# Fitting an antibody Fv to a ferredoxin subunit

A site built largely from β-strands poses a double chemical problem: its exposed backbone needs hydrogen-bond partners, while its mix of nonpolar and charged side chains needs a complementary surface. Here that site lay on the nitrite reductase/ring-hydroxylating ferredoxin subunit from Actinomycetes. Every structure and binding outcome described below was computed rather than measured.

Target sequence: MLVDMPGNAQLLVVQPRSGEFRAFNPACPHVGSLVNPPAGGVITCPLHGSVFDVSSGAVRKGPATSGLREVAVARSGEDLVLA

Starting Fv: VH: EVQLVESGGGLVQPGGSLRLSCAASGFDFSAFGMNWVRQAPGKGLEWVGEIKSKAKNYTTHYAESVKGRFTISRDDSKNSLYLQMNSLKTEDTAVYYCARFRLIISLNTGLSSGGSPWGQGTTVTVSS VL: DIVMTQTPLSLSVTPGQPASISCKSSQSLLDENGFTYLNWVLQKPGQSPQRLIYYVSGRVSGVPDRFSGSGSGTDFTLKISRVEAEDVGVYYCMQTLSSITFGQGTKLEIK

Residues are numbered sequentially along each chain, not by an antibody scheme. In the starting model, heavy L103 and I105 of CDR-H3 paired their backbones with target L82 and L80, and heavy L107 rested against target F21. Light F35 and Y55 covered target M5, while light E32 formed a salt bridge with target R69. Each candidate was compared with its parent, the best design at that point.

## Heavy S112->P

Heavy S112->P, in CDR-H3, was predicted to strengthen binding greatly. Serine had no stable partner, whereas proline settled against target M5, and heavy L111 let go of target M5 and P6. Heavy L107 also gained a backbone hydrogen bond to target E78 and contact with D79 and L80. Proline's rigid, nonpolar ring may have both suited the methionine and shaped the loop. This candidate became the parent.

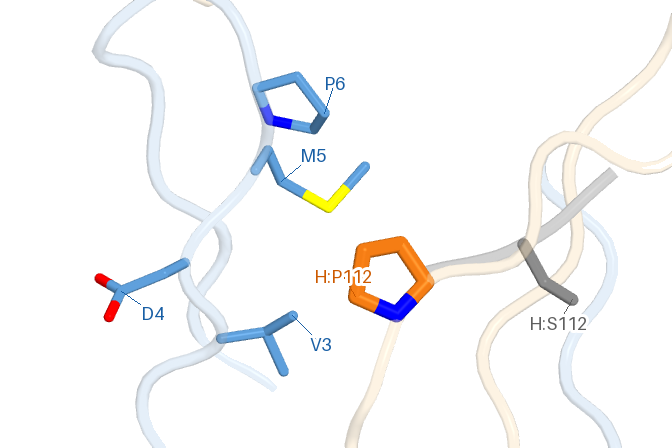
Heavy S112->P near target M5 and P6, with the old side chain gray, the new one orange and target residues blue. Throughout, dashed lines are the polar contacts of just the one model drawn; a bond that most other predictions lack is treated as absent in the text.

## Heavy D28->L

Predicted affinity held steady with heavy D28->L in CDR-H1. Leucine still touched target S76 but could not keep aspartate's hydrogen bond to it, while light N33 gained one to target N25. The lost bond may have been worth little, or been offset.

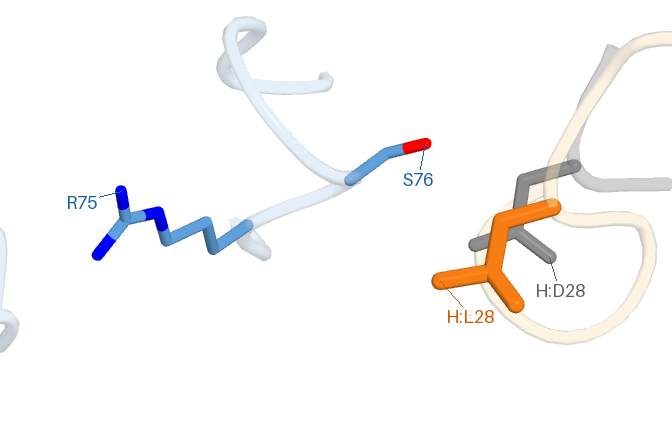
Heavy D28->L beside target R75 and S76.

## Heavy G110->E

With heavy G110->E in CDR-H3, predicted affinity decreased. Glycine had only grazed target M1 and V3. Glutamate lay against M1, but heavy I105 lost contact with target L82. A carboxylate is costly to strip of water and probably suited these nonpolar neighbours poorly.

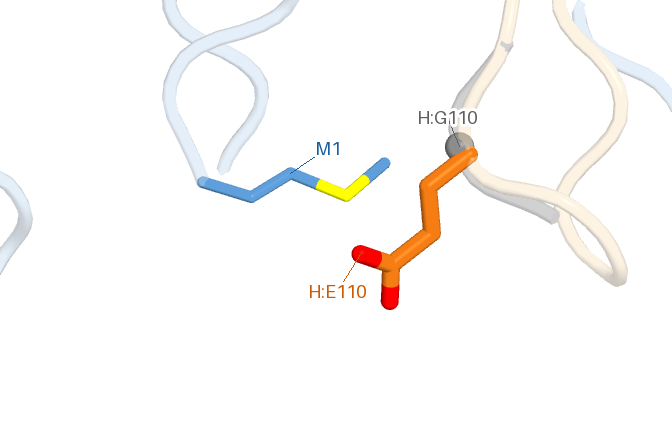
Heavy G110->E next to target M1.

## Heavy S106->G

Heavy S106->G, in CDR-H3, left predicted binding essentially unchanged. Both residues merely skimmed target E78 and D79, suggesting that the serine hydroxyl contributed little.

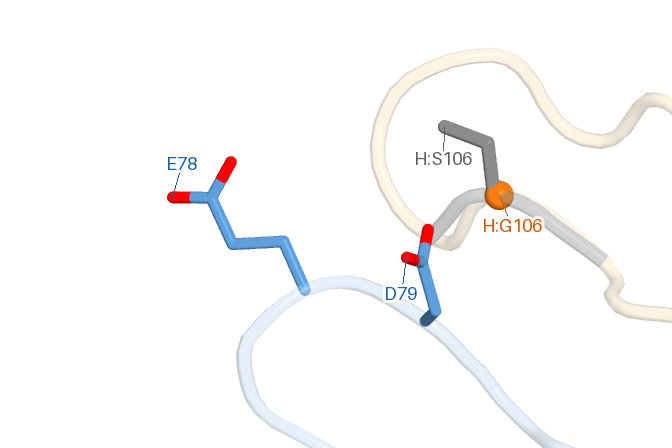
Heavy S106->G with target E78 and D79.

## Heavy L107->H

The CDR-H3 substitution heavy L107->H was predicted to weaken binding. Leucine had nestled among target F21, E78, D79 and L80. Histidine kept only the E78 packing and traded the backbone bond with E78 for one to D79. New contacts elsewhere, with target S76 and V81, came alongside the loss of heavy D28's hydrogen bond. The polar ring was probably a poor replacement for hydrocarbon beside target F21 and L80.

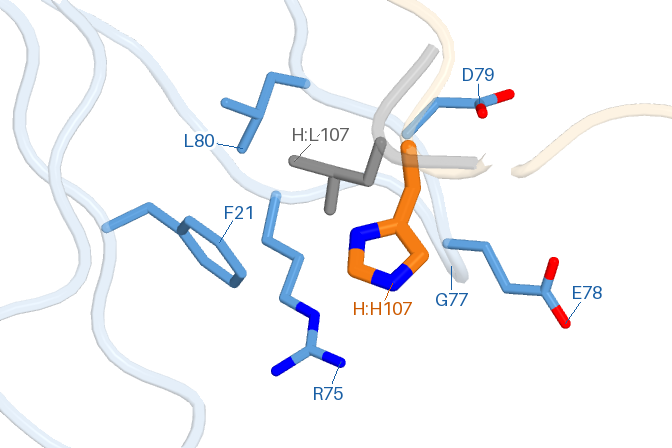
Heavy L107->H among target F21, E78, D79 and L80.

## Heavy D28->H

Heavy D28->H made no clear difference to predicted affinity. Like leucine, histidine stayed against target S76 without the hydrogen bond. Light N33 gained a bond to target N25, and heavy I105 slipped off target L82. This CDR-H1 position appeared tolerant of quite different chemistries.

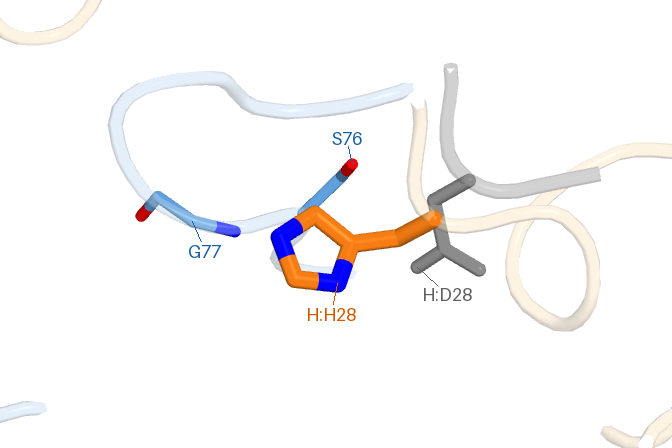
Heavy D28->H beside target S76 and G77.

## Light S57->W

In CDR-L2, light S57->W gave about the same predicted affinity as the parent. Serine's hydrogen bond to the target G7 backbone gave way to tryptophan lying across P6 and G7. Light N33 gained a bond to target N25 but left R69 and V71. Gains and losses may have cancelled.

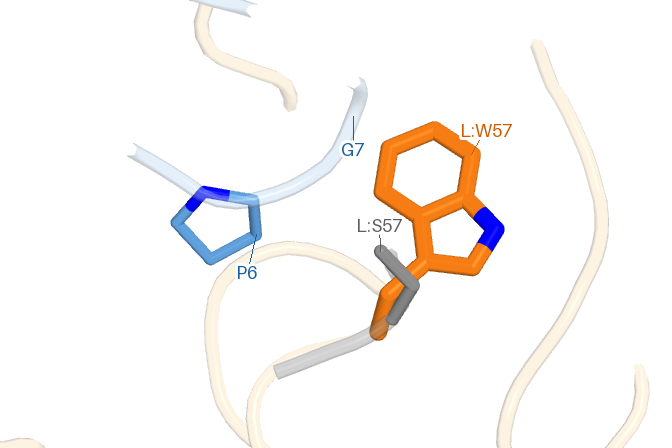
Light S57->W with target P6 and G7.

## Heavy A55->L

Predicted affinity increased with heavy A55->L in CDR-H2. Alanine had made no lasting contact, but leucine reached target A83, and light N33 came to rest against target N25. The longer nonpolar side chain plausibly spanned a gap that a methyl group could not. This substitution joined heavy P112 in the parent.

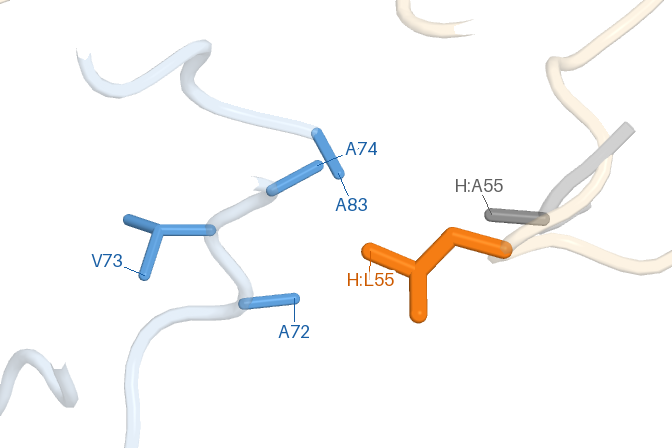
Heavy A55->L near target A72, V73, A74 and A83.

## Heavy L107->N

Heavy L107->N was predicted to weaken binding sharply. The candidate could not be placed reliably on the target, so its contacts are unknown. Leucine had engaged target F21 and E78 through L80, and a small, polar amide presumably could not replace that packing.

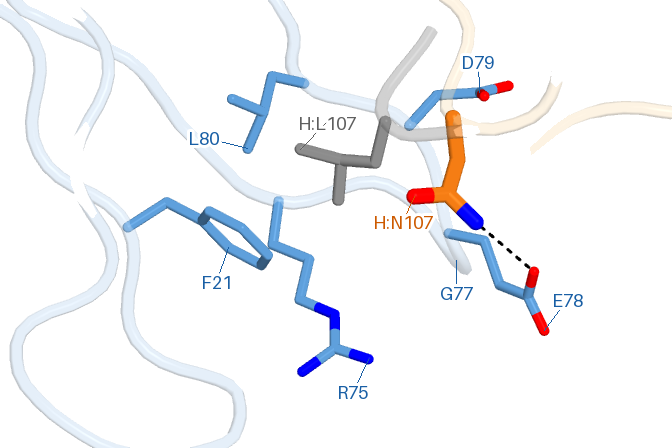
Heavy L107->N with target F21, E78, D79 and L80.

## Heavy S106->R

Predicted binding stayed level after heavy S106->R. Where serine had hardly met the target, arginine formed a salt bridge with target D79, although heavy N108 lost its packing against target E78. Exposed ion pairs compete with water, which may explain why this one brought no net benefit.

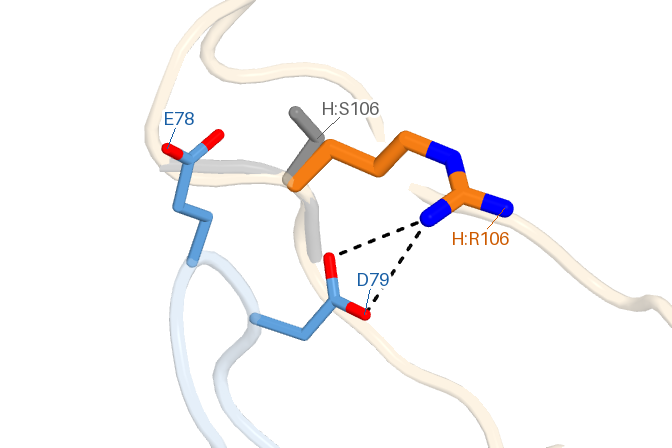
Heavy S106->R beside target E78 and D79.

## Heavy G110->F

Heavy G110->F had little effect on predicted affinity. Unlike glycine, phenylalanine lay firmly against target M1, V3 and V13, and heavy L107 added contact with target R75. This nonpolar patch seemed to accept a ring more readily than glutamate, but the contacts do not explain why the extra packing gave no advantage.

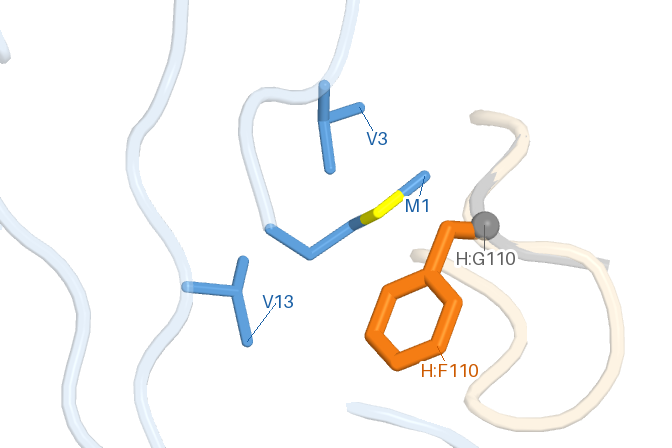
Heavy G110->F among target M1, V3 and V13.

## Heavy R102->P

In CDR-H3, heavy R102->P was predicted to strengthen binding. Arginine had leaned on target A83 and hydrogen-bonded to its backbone. Proline only brushed target V81 and L82, and heavy L55 also lost its contact with target A83. Contacts alone do not account for the gain; proline may have steadied the backbone leading into the strand-pairing residue heavy L103. The parent now carried heavy L55, P102 and P112.

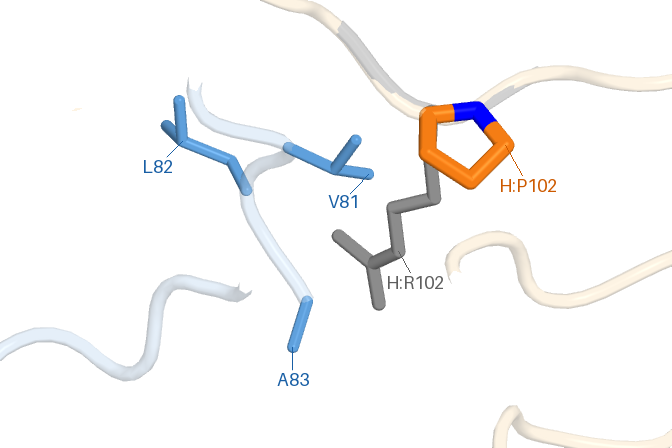
Heavy R102->P near target V81, L82 and A83.

## Heavy P112->Y

Predicted affinity decreased with heavy P112->Y. Tyrosine hydrogen-bonded to target D79 but gave up proline's contact with target M5. Heavy L111 returned to target M5 and P6, while heavy L107 and N108 lost packing against target D79 and E78, respectively. This partial return to the starting arrangement suggested that proline organised the loop in a way neither serine nor tyrosine did.

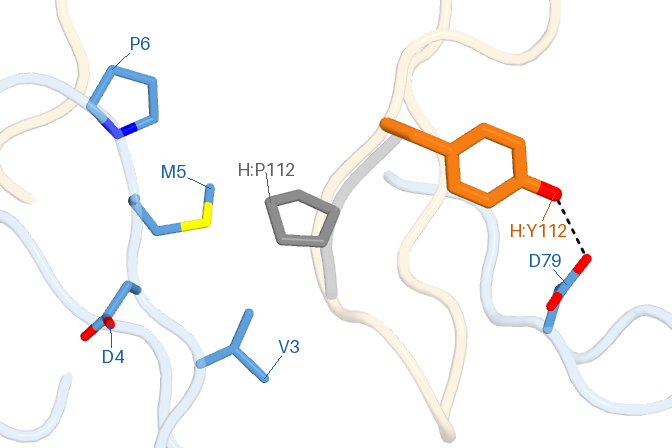
Heavy P112->Y with target M5, P6 and D79.

## Heavy N108->R

The candidate carrying heavy N108->R, in CDR-H3, roughly matched the parent in predicted affinity. Asparagine had sat against target E78 and hydrogen-bonded to it, whereas arginine scarcely reached it despite the opposite charge. That interaction appeared dispensable.

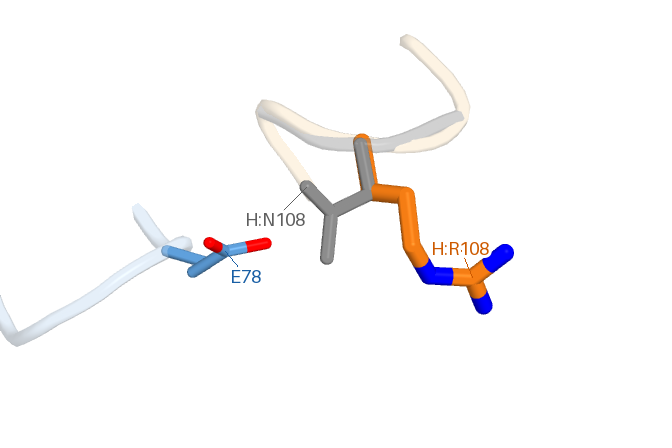
Heavy N108->R next to target E78.

## Light G58->L

Light G58->L, in CDR-L2, brought a large decrease in predicted affinity. Leucine pressed against target P6, which glycine had only grazed. However, light E32 lost its backbone hydrogen bond to target N25, light N33 left target R69, and heavy D28 lost its bond to target S76. Losses on both chains suggest that the added bulk shifted the docking, or that the loop needed glycine's backbone freedom.

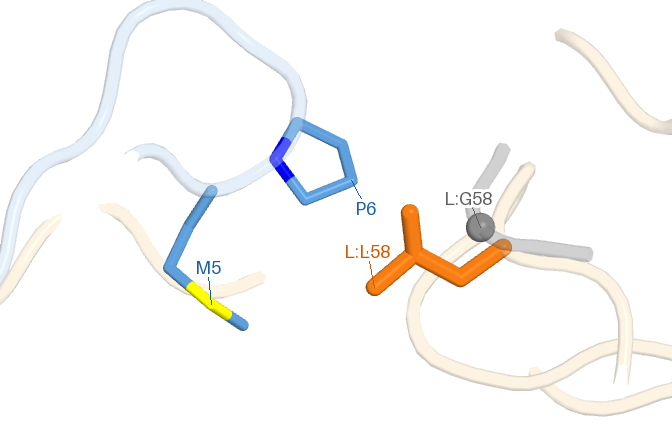
Light G58->L beside target M5 and P6.

## Heavy L107->I

Heavy L107->I was predicted to leave binding much as it was. Isoleucine preserved leucine's packing and its backbone bond to target E78, and also touched target R75, while heavy N108 lost its packing on target E78. Set beside histidine and asparagine, this suggested that aliphatic character mattered more than exact branching.

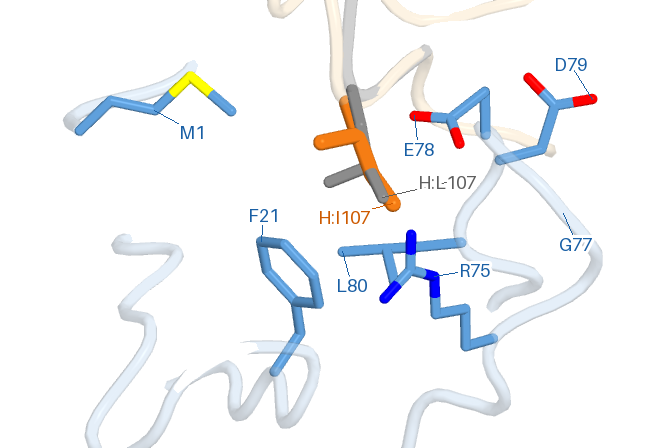
Heavy L107->I among target F21, R75, E78, D79 and L80.

## The resulting design

The best design overall combined heavy S112->P, A55->L and R102->P, and was predicted to bind far more strongly than the starting Fv.

Final Fv: VH: EVQLVESGGGLVQPGGSLRLSCAASGFDFSAFGMNWVRQAPGKGLEWVGEIKSKLKNYTTHYAESVKGRFTISRDDSKNSLYLQMNSLKTEDTAVYYCARFPLIISLNTGLPSGGSPWGQGTTVTVSS VL: DIVMTQTPLSLSVTPGQPASISCKSSQSLLDENGFTYLNWVLQKPGQSPQRLIYYVSGRVSGVPDRFSGSGSGTDFTLKISRVEAEDVGVYYCMQTLSSITFGQGTKLEIK

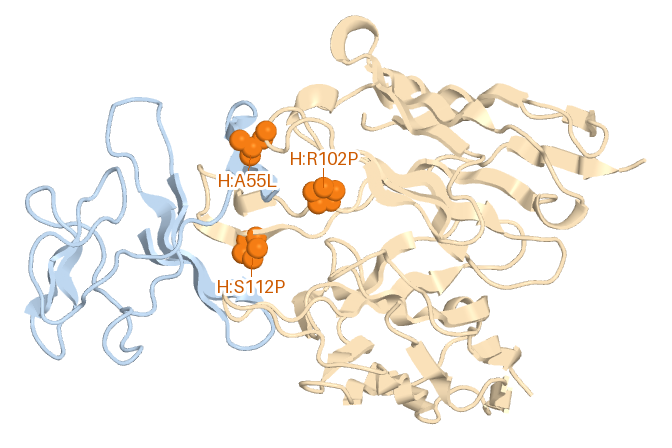
The final complex, with the target pale blue, the Fv pale orange and the side chains that differ from the start as orange spheres.

## What this target wants from a binder

The final interface was modelled with moderate confidence. The predictions favor a CDR-H3 that pairs with the target backbone, through heavy L103, I105 and L107 opposite target L82, L80 and E78. Nonpolar packing accompanied these bonds: heavy I105 met target V3, M5, L11 and L82, heavy F32 met target V81, and light F35, Y54 and Y55 gathered around target M5 and P6. Of these binder positions only heavy 107 was varied, and there the predictions favor leucine or isoleucine.

They also favor proline at heavy 102 and 112, possibly for loop shape, and leucine at heavy 55, which finally lay against target A72, V73 and A74. Heavy 28, 106 and 108 and light 57 tolerated the substitutions tried, without benefit.

The predictions argue against polar side chains at heavy 107, glutamate at heavy 110, serine or tyrosine at heavy 112, and bulk such as leucine in place of light G58. Overall, they favor preserving the backbone pairing and the nonpolar fit around it over simply adding contacts.